User: Here is the target, an HPr family phosphocarrier protein from Priestia: MSNIVSFNLAGSRLTLKEMTYLYKLTKTHGCKIFFYKDLEICNVAELTKLVPFTLTAKKTQETYVVVEGEDISAVTDKVSKLLEKQEQLASI
And the starting antibody Fv: VH: QVQLVQSGAEVKKPGASVKVSCKASGYTSLIYVDNWMRQAPGQGLEWMGWIAGFPGQTKYADKFQGRVTFTLDTSISTAYMELSRLRSDDTAVYYCARLGLVEPIEEYWGQGTLVTVSS VL: DVVMTQSPLSLPVTLGQPASISCRSSQSLLSSDGNTLLHWYLQKPGQSPQLLIYKVSNRASGVPDRFSGSGSGTDFTLKISRVEAEDVGVYYCMQSLGGRGTFGQGTKLEIK

Predicted starting complex, target first:
């Protein structure tokens, strides 16, 4: 059974290192991770498209990280922790 | 085989509301949007907006903002469009269309629902 | 507020001949992921519209290879290499930049 979970970035911006980490999760866990905004979707595996996709997001756009796969609980936990750390850093 | 089946034709008076349903069957992707369009008699297509199956986001064309509401019941794979404060120029065939967002892109259309607004 | 302008609005074509429909947008349709968000639809007589071409040049599933799309920036073209009787209908270009749609006026293709 395929499952899907999304995370609202809420204005956060991921670094290239963090985007590369998400890409590695897709390789090690056999899932798909996408960035989504306004019906535009970018697979995290396409880093050359992902960087401009994330840099050009307007303040008024909601950007989501979307995880899809059959057994994604471990991946979603790791993504959640990554985004919690980003939120904590942004609040300082 | 994917099918989108819309509710039947409706006749309404000015000032009323209409709610059109769109039930999808045979569709299995989790990353999609349901678009709503209309076509007045003898006229071209007009985009009204969409609702995303996930993450549940909506967008409305400016012309319809404040008058239209999209909802989606994923448990029965049915989208709804409700248009309020109907006017005679809202007479049209209303279409739903489901667009998968992940390649390969596929889009499926309902058969259309005629809504007639007359006094 | 992207405006889509189609040309011609009426296109009578002899069976077996090529056909070409132009679409122009009021602004570039290039999105942040590098895709150009211009699509083509066909509405055959008495039917619902159907997607023909997405993102300028990608044929939707089941669309014959006699249909092709091209263009960039603000100028786009749909071509039919050899028109068949089943190709009759109204063709629409449509843009989806920023998640907001706009259809062109439509081009009615008829066999003369």
């Amino acid at each position: 059974m395929s499952n899907i979970v999304s995370f609202n970035l809420a204005g956060s911006r991921l670094t290239l290192k963090e985007m590369t980490y998400l890409y590695k999760l897709t390789k090690t866990h056999g899932c798909k991770i996408f960035f989504y905004k306004d019906l535009e979707i970018c697979n995290v595996a396409e880093l050359t498209k992902l960087v401009p996709f994330t840099l050009t997001a307007k303040k008024t756009q909601e950007t989501y990280v979307v995880v899809e796969g059959e057994d994604i609980s471990a991946v979603t936990d790791k993504v959640s922790k990554l985004l919690e750390k980003q939120e904590q850093l942004a609040s300082i | 085989q994917v099918q989108l089946v819309q509710s039947g034709a409706e006749v309404k008076k000015p000032g009323a509301s209409v709610k059109v349903s769109c039930k999808a069957s045979g569709y299995t992707s989790l990353i999609y949007v349901d678009n709503w369009m209309r076509q007045a008699p003898g006229q071209g297509l007009e985009w009204m907006g969409w609702i995303a199956g996930f993450p549940g986001q909506t967008k409305y064309a400016d012309k319809f903002q404040g008058r239209v509401t999209f909802t989606l019941d994923t448990s029965i794979s049915t989208a709804y469009m409700e248009l309020s404060r109907l006017r005679s120029d809202d007479t049209a065939v209303y279409y739903c269309a489901r667009l998968g967002l992940v390649e390969p892109i596929e889009e499926y259309w309902g058969q259309g629902t005629l809504v007639t607004v007359s006094s | 507020d992207v405006v889509m302008t189609q040309s011609p609005l009426s296109l009578p074509v002899t069976l077996g001949q090529p056909a070409s429909i132009s679409c122009r947008s009021s602004q570039s349709l290039l999105s942040s992921d590098g895709n150009t968000l211009l699509h083509w639809y066909l509405q055959k007589p008495g039917q619902s519209p159907q997607l023909l071409i997405y993102k300028v040049s990608n044929r939707a599933s089941g669309v014959p290879d006699r249909f092709s799309g091209s263009g960039s920036g603000t100028d786009f073209t749909l071509k039919i290499s050899r028109v068949e009787a089943e190709d009759v209908g109204v063709y629409y270009c449509m843009q989806s930049l920023g998640g907001r749609g706009t259809f062109g006026q439509g081009t009615k293709l008829e066999i003369k």
Where do they meet?

Advisor: The site spans target strands carrying I4, S6, F34, Y36, K37, E40 and Y64, a loop with D38 and L39, and a helical patch around F53. Binder residues are marked HC or LC, for heavy or light chain, and numbered sequentially along each chain; unmarked residues are the target's. All structures and binding changes here are computed predictions, not observations.

User: LC S32 hydrogen-bonds to K37. Does LC S32D reduce the binder's hold?

Advisor: Yes, the predicted hold is greatly reduced, so the start remains the running best. The candidate has no reliable placement. A second aspartate beside LC D33, already close to E40, may concentrate too much negative charge.

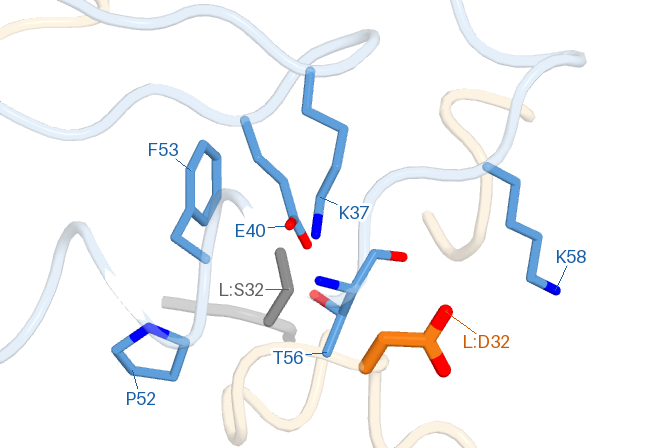
LC S32D near K37, E40 and F53, with the old side chain gray, the new one orange and target residues blue. Only one of the repeated predictions is pictured each time, with dashes for its possible hydrogen bonds; some don't hold up in repeat predictions, and the text doesn't count them.

User: HC V102, in CDR-H3, rests against F34. Does HC V102G improve binding?

Advisor: No, predicted binding is far worse, and the pose is uncertain. Glycine has no side chain to cover the aromatic ring and may also loosen the loop.

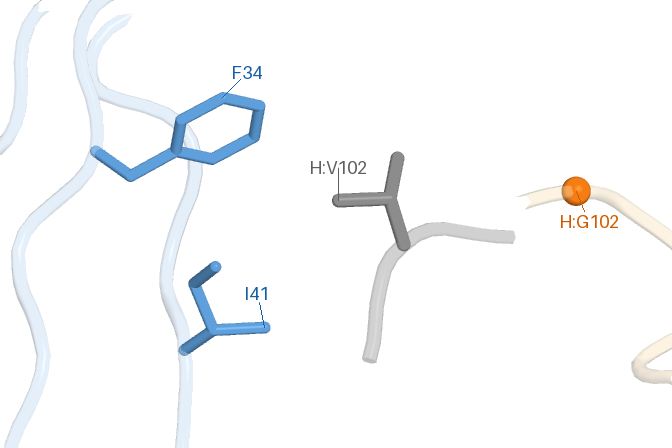
HC V102G laid onto the earlier design's pose, beside F34 and I41.

User: LC L37 lies against E40. Claim: LC L37T and the running best bind about equally. True or false?

Advisor: False; the candidate is predicted to bind worse. Its contacts cannot be assigned, but the shorter threonine probably fills the space beside E40 less well.

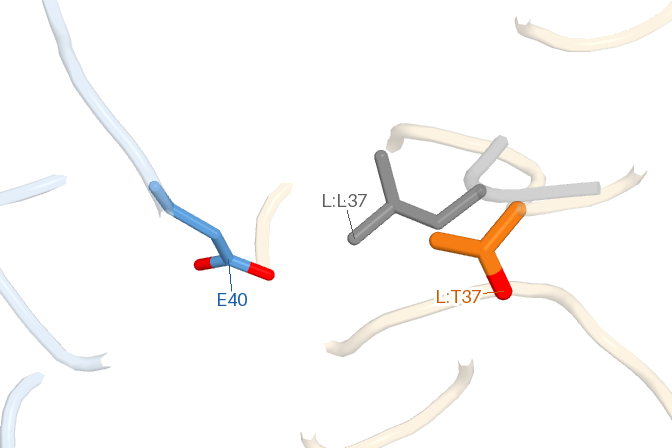
LC L37T next to E40.

User: In CDR-H2, HC F54 touches I4, V5 and S6, while HC K59 forms a salt bridge with D38. Do HC F54Y and HC K59N together weaken the hold?

Advisor: Yes, the modelled hold is far weaker, with no dependable pose. Asparagine gives up the positive charge, and tyrosine's hydroxyl may fit poorly against the strand, but their effects cannot be separated.

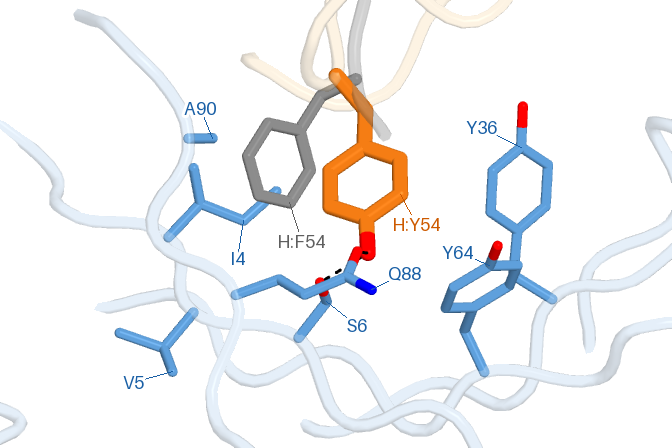
HC F54Y near I4, V5, S6 and Y36.

User: HC V33 contacts L39, and LC S32 has its bond to K37. Does HC V33I with LC S32W bind better?

Advisor: No, it is expected to bind far worse, and its placement is unclear. Both swaps add bulk, so either could crowd the interface.

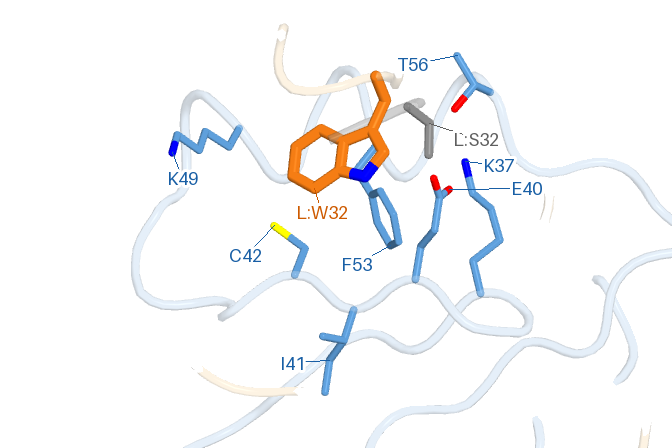
LC S32W among K37, E40, F53 and T56.

User: HC Q57 hydrogen-bonds to Y36. True or false: HC Q57K leaves binding about equal.

Advisor: False; computed binding is far worse. Lysine may be a poor substitute for the neutral amide beside Y36, though without a trustworthy structure the cause stays open.

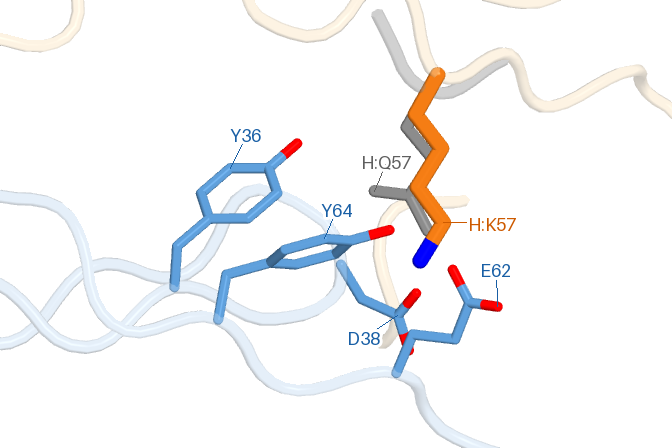
HC Q57K overlaid on the earlier design's pose, near Y36, E62 and Y64.

User: LC S31 hydrogen-bonds to E40. Does LC S31K loosen the hold?

Advisor: Yes, the predicted loss is large, and no clear pose emerges. Although lysine complements E40's charge, it may be too long for serine's spot, and K37 nearby could repel it.

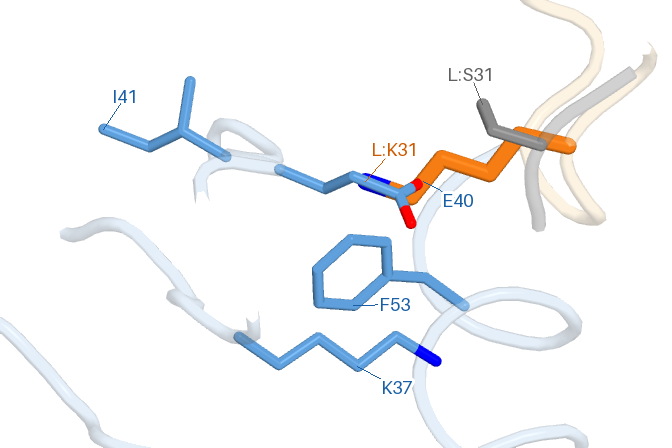
LC S31K superimposed on the earlier design's pose, near K37 and E40.

User: LC D33 touches F53 and sits near the like-charged E40, while LC S32 bonds to K37. Does pairing LC S32D with LC D33L improve binding?

Advisor: Yes, predicted binding rises greatly, and this becomes the running best. LC D32 forms a salt bridge with K37, hydrogen-bonds to T56 and touches F53. LC L33 nestles against E40, C42 and F53. LC N35 gains a hydrogen bond to E40, while HC V102 loses F34.

Since LC S32D alone fared far worse, its value depends on its neighbour. Leucine probably relieves the charge repulsion and covers nonpolar surface, letting the new aspartate pair with K37.

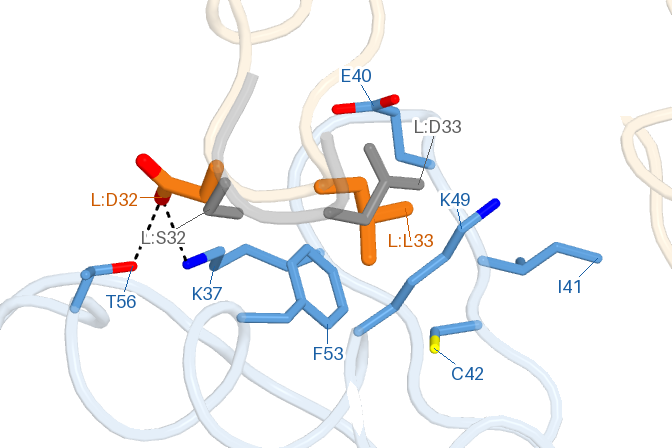
LC S32D and LC D33L with K37, E40, C42, F53 and T56.

User: HC V102 now touches I41. Claim: HC V102L binds about as well as the running best. True or false?

Advisor: False; it is predicted to bind better and is carried forward. HC L102 reaches F34, suggesting that the longer nonpolar side chain better spans the gap. Elsewhere, HC L30 gains N3, HC F54 gains Y36, HC I31 trades I4 for E68, and HC Q57 loses its bond to Y36.

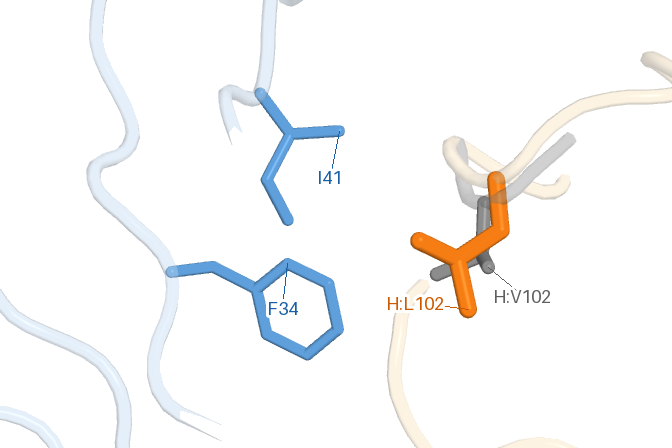
HC V102L beside F34 and I41.

User: HC L101 sits against Y36 and L39, and LC S31 still bonds to E40. Do HC L101I and LC S31E reduce the hold?

Advisor: Yes, the computed hold drops sharply, leaving no credible pose. Glutamate likely repels E40, and isoleucine's branching near the backbone may spoil the packing. Either swap could be responsible.

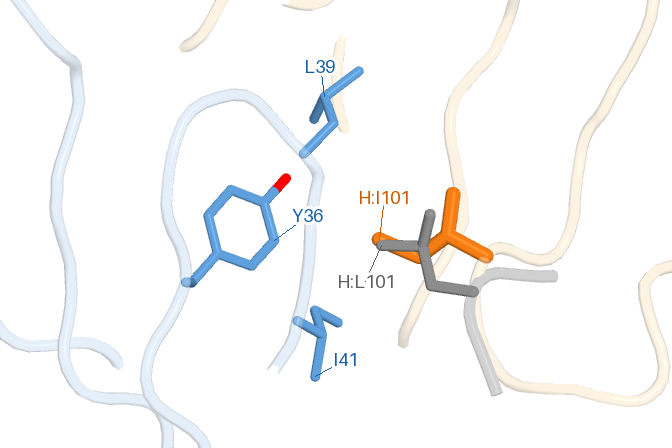
HC L101I near Y36, L39 and I41.

User: HC K59 pairs with D38. Does HC K59E make binding stronger?

Advisor: No, predicted binding is worse. HC E59 makes no lasting target contact, probably because reversing the charge turns attraction to D38 into repulsion. HC F54 shifts from Y36 to S6, HC I31 loses E68, and HC Q57 regains its bond to Y36.

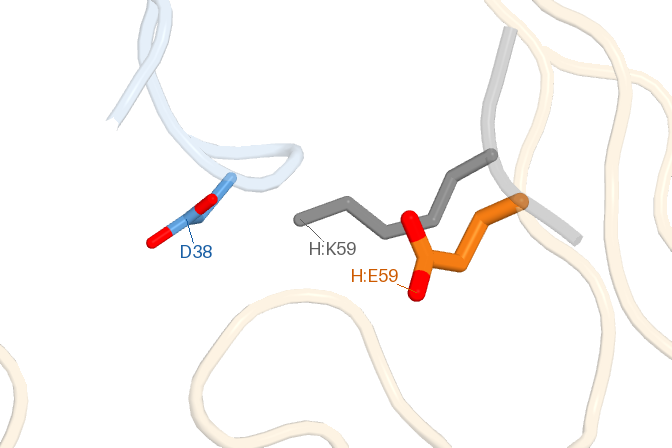
HC K59E next to D38.

User: In the running best, HC Q57 leans on Y64, and LC L33 contacts E40, C42, K49 and F53. True or false: HC Q57K with LC L33S binds about equally.

Advisor: False; it is expected to bind worse. HC K57 forms a salt bridge with E62, and LC S33 hydrogen-bonds to E40 and keeps F53, but no longer reaches C42 or K49. HC L30 also loses N3, and LC D32 loses F53. Lost packing may outweigh the new polar contacts, though HC Q57K was also unfavorable alone and could share the blame.

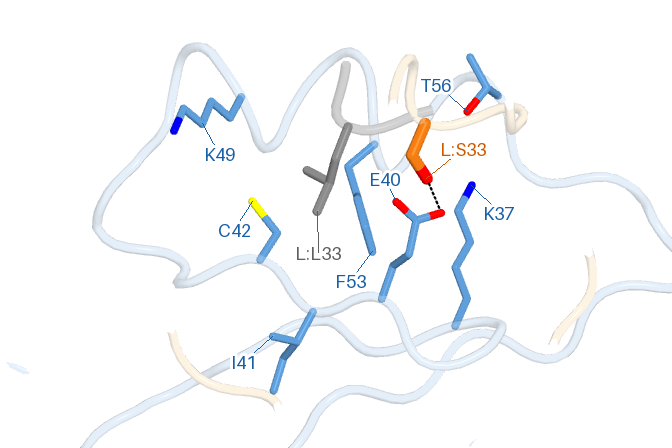
LC L33S among E40, C42, K49 and F53.

User: HC P55 only grazes S6. Does HC P55V weaken the hold?

Advisor: No, the predicted hold becomes firmer, making this the running best. HC V55 settles against Y36 and Y64. HC F54 gains a backbone hydrogen bond to S6, HC Q57 bonds to Y36 again, and HC I31 returns from E68 to I4. Valine plausibly suits the aromatic rings while freeing the loop from proline's constraint.

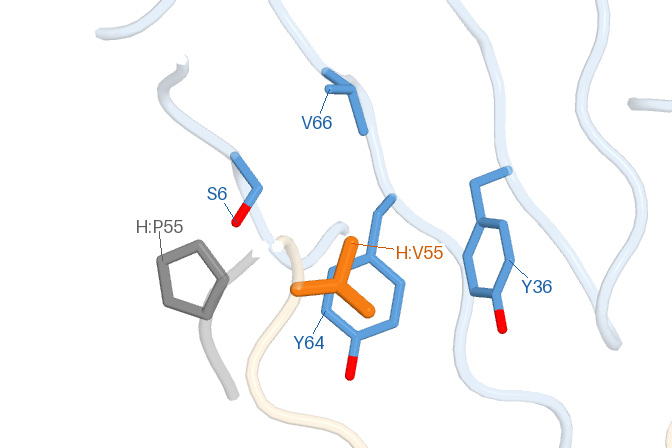
HC P55V with S6, Y36, Y64 and V66.

User: With HC Q57 bonded to Y36 again, does HC Q57W improve binding?

Advisor: No, modelled binding is worse. HC W57 lies against E62 and Y64, HC L102 gains I41, and LC D32 loses its packing against K37. The large ring apparently does not make up for glutamine's polar fit.

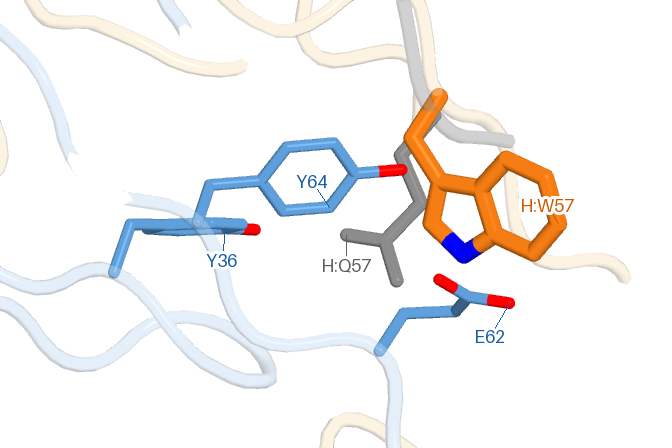
HC Q57W near Y36, E62 and Y64.

User: HC V55 contacts Y36 and Y64. Claim: HC V55I and the running best bind about equally. True or false?

Advisor: True, predicted binding is about equal, so valine stays. HC I55 keeps both tyrosines, touches S6 and makes a backbone hydrogen bond to Q88, but HC K59 loses its salt bridge with D38. The gains and the loss may cancel.

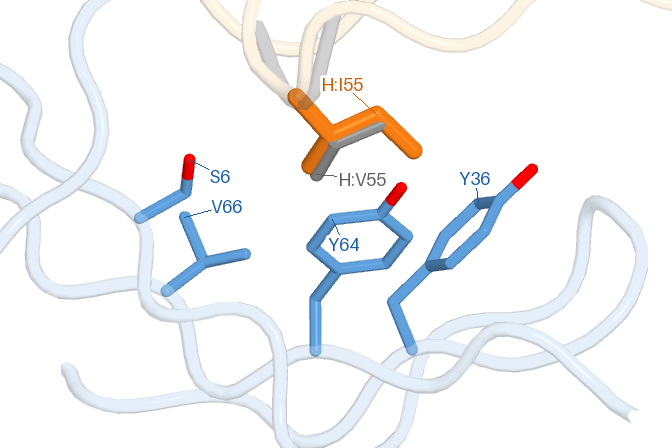
HC V55I beside S6, Y36 and Y64.

User: Which design comes out best overall?

Advisor: The one carrying LC S32D, LC D33L, HC V102L and HC P55V, which has a confidently modelled interface and is predicted to bind far better than the start: VH: QVQLVQSGAEVKKPGASVKVSCKASGYTSLIYVDNWMRQAPGQGLEWMGWIAGFVGQTKYADKFQGRVTFTLDTSISTAYMELSRLRSDDTAVYYCARLGLLEPIEEYWGQGTLVTVSS VL: DVVMTQSPLSLPVTLGQPASISCRSSQSLLSDLGNTLLHWYLQKPGQSPQLLIYKVSNRASGVPDRFSGSGSGTDFTLKISRVEAEDVGVYYCMQSLGGRGTFGQGTKLEIK

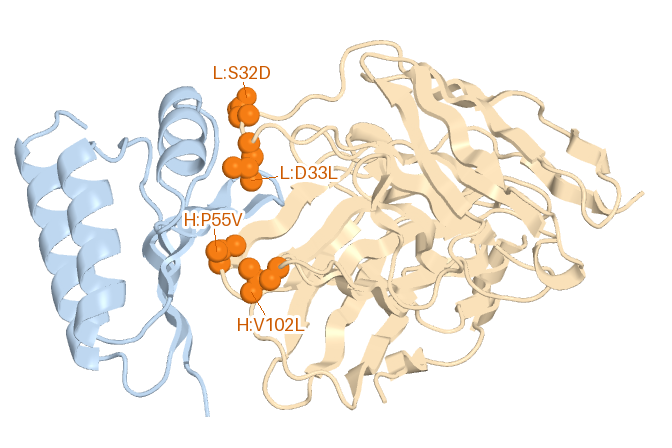
The whole final complex, target pale blue and binder pale orange, with side chains that differ from the start as orange spheres.

User: What does this target want from a binder?

Advisor: The predictions favor nonpolar side chains over its strands: leucine at HC 102 against F34, and valine or isoleucine at HC 55 against Y36 and Y64. The best design also keeps HC F54 and HC L101 on Y36, HC L30 and HC I31 on I4, and HC V33 and HC W50 on L39, though none was varied alone.

In CDR-L1, they favor leucine at LC 33 against C42 and F53, together with aspartate at LC 32 facing K37 and T56. E40 suits the small LC S31 and the packing of LC L37, D38 suits the positive HC K59, and Y36 suits the amide of HC Q57.

They disfavor aspartates at both LC 32 and LC 33, an acid facing D38, lysine at LC 31, lysine or tryptophan at HC 57, and smaller side chains at HC 102 or LC 37.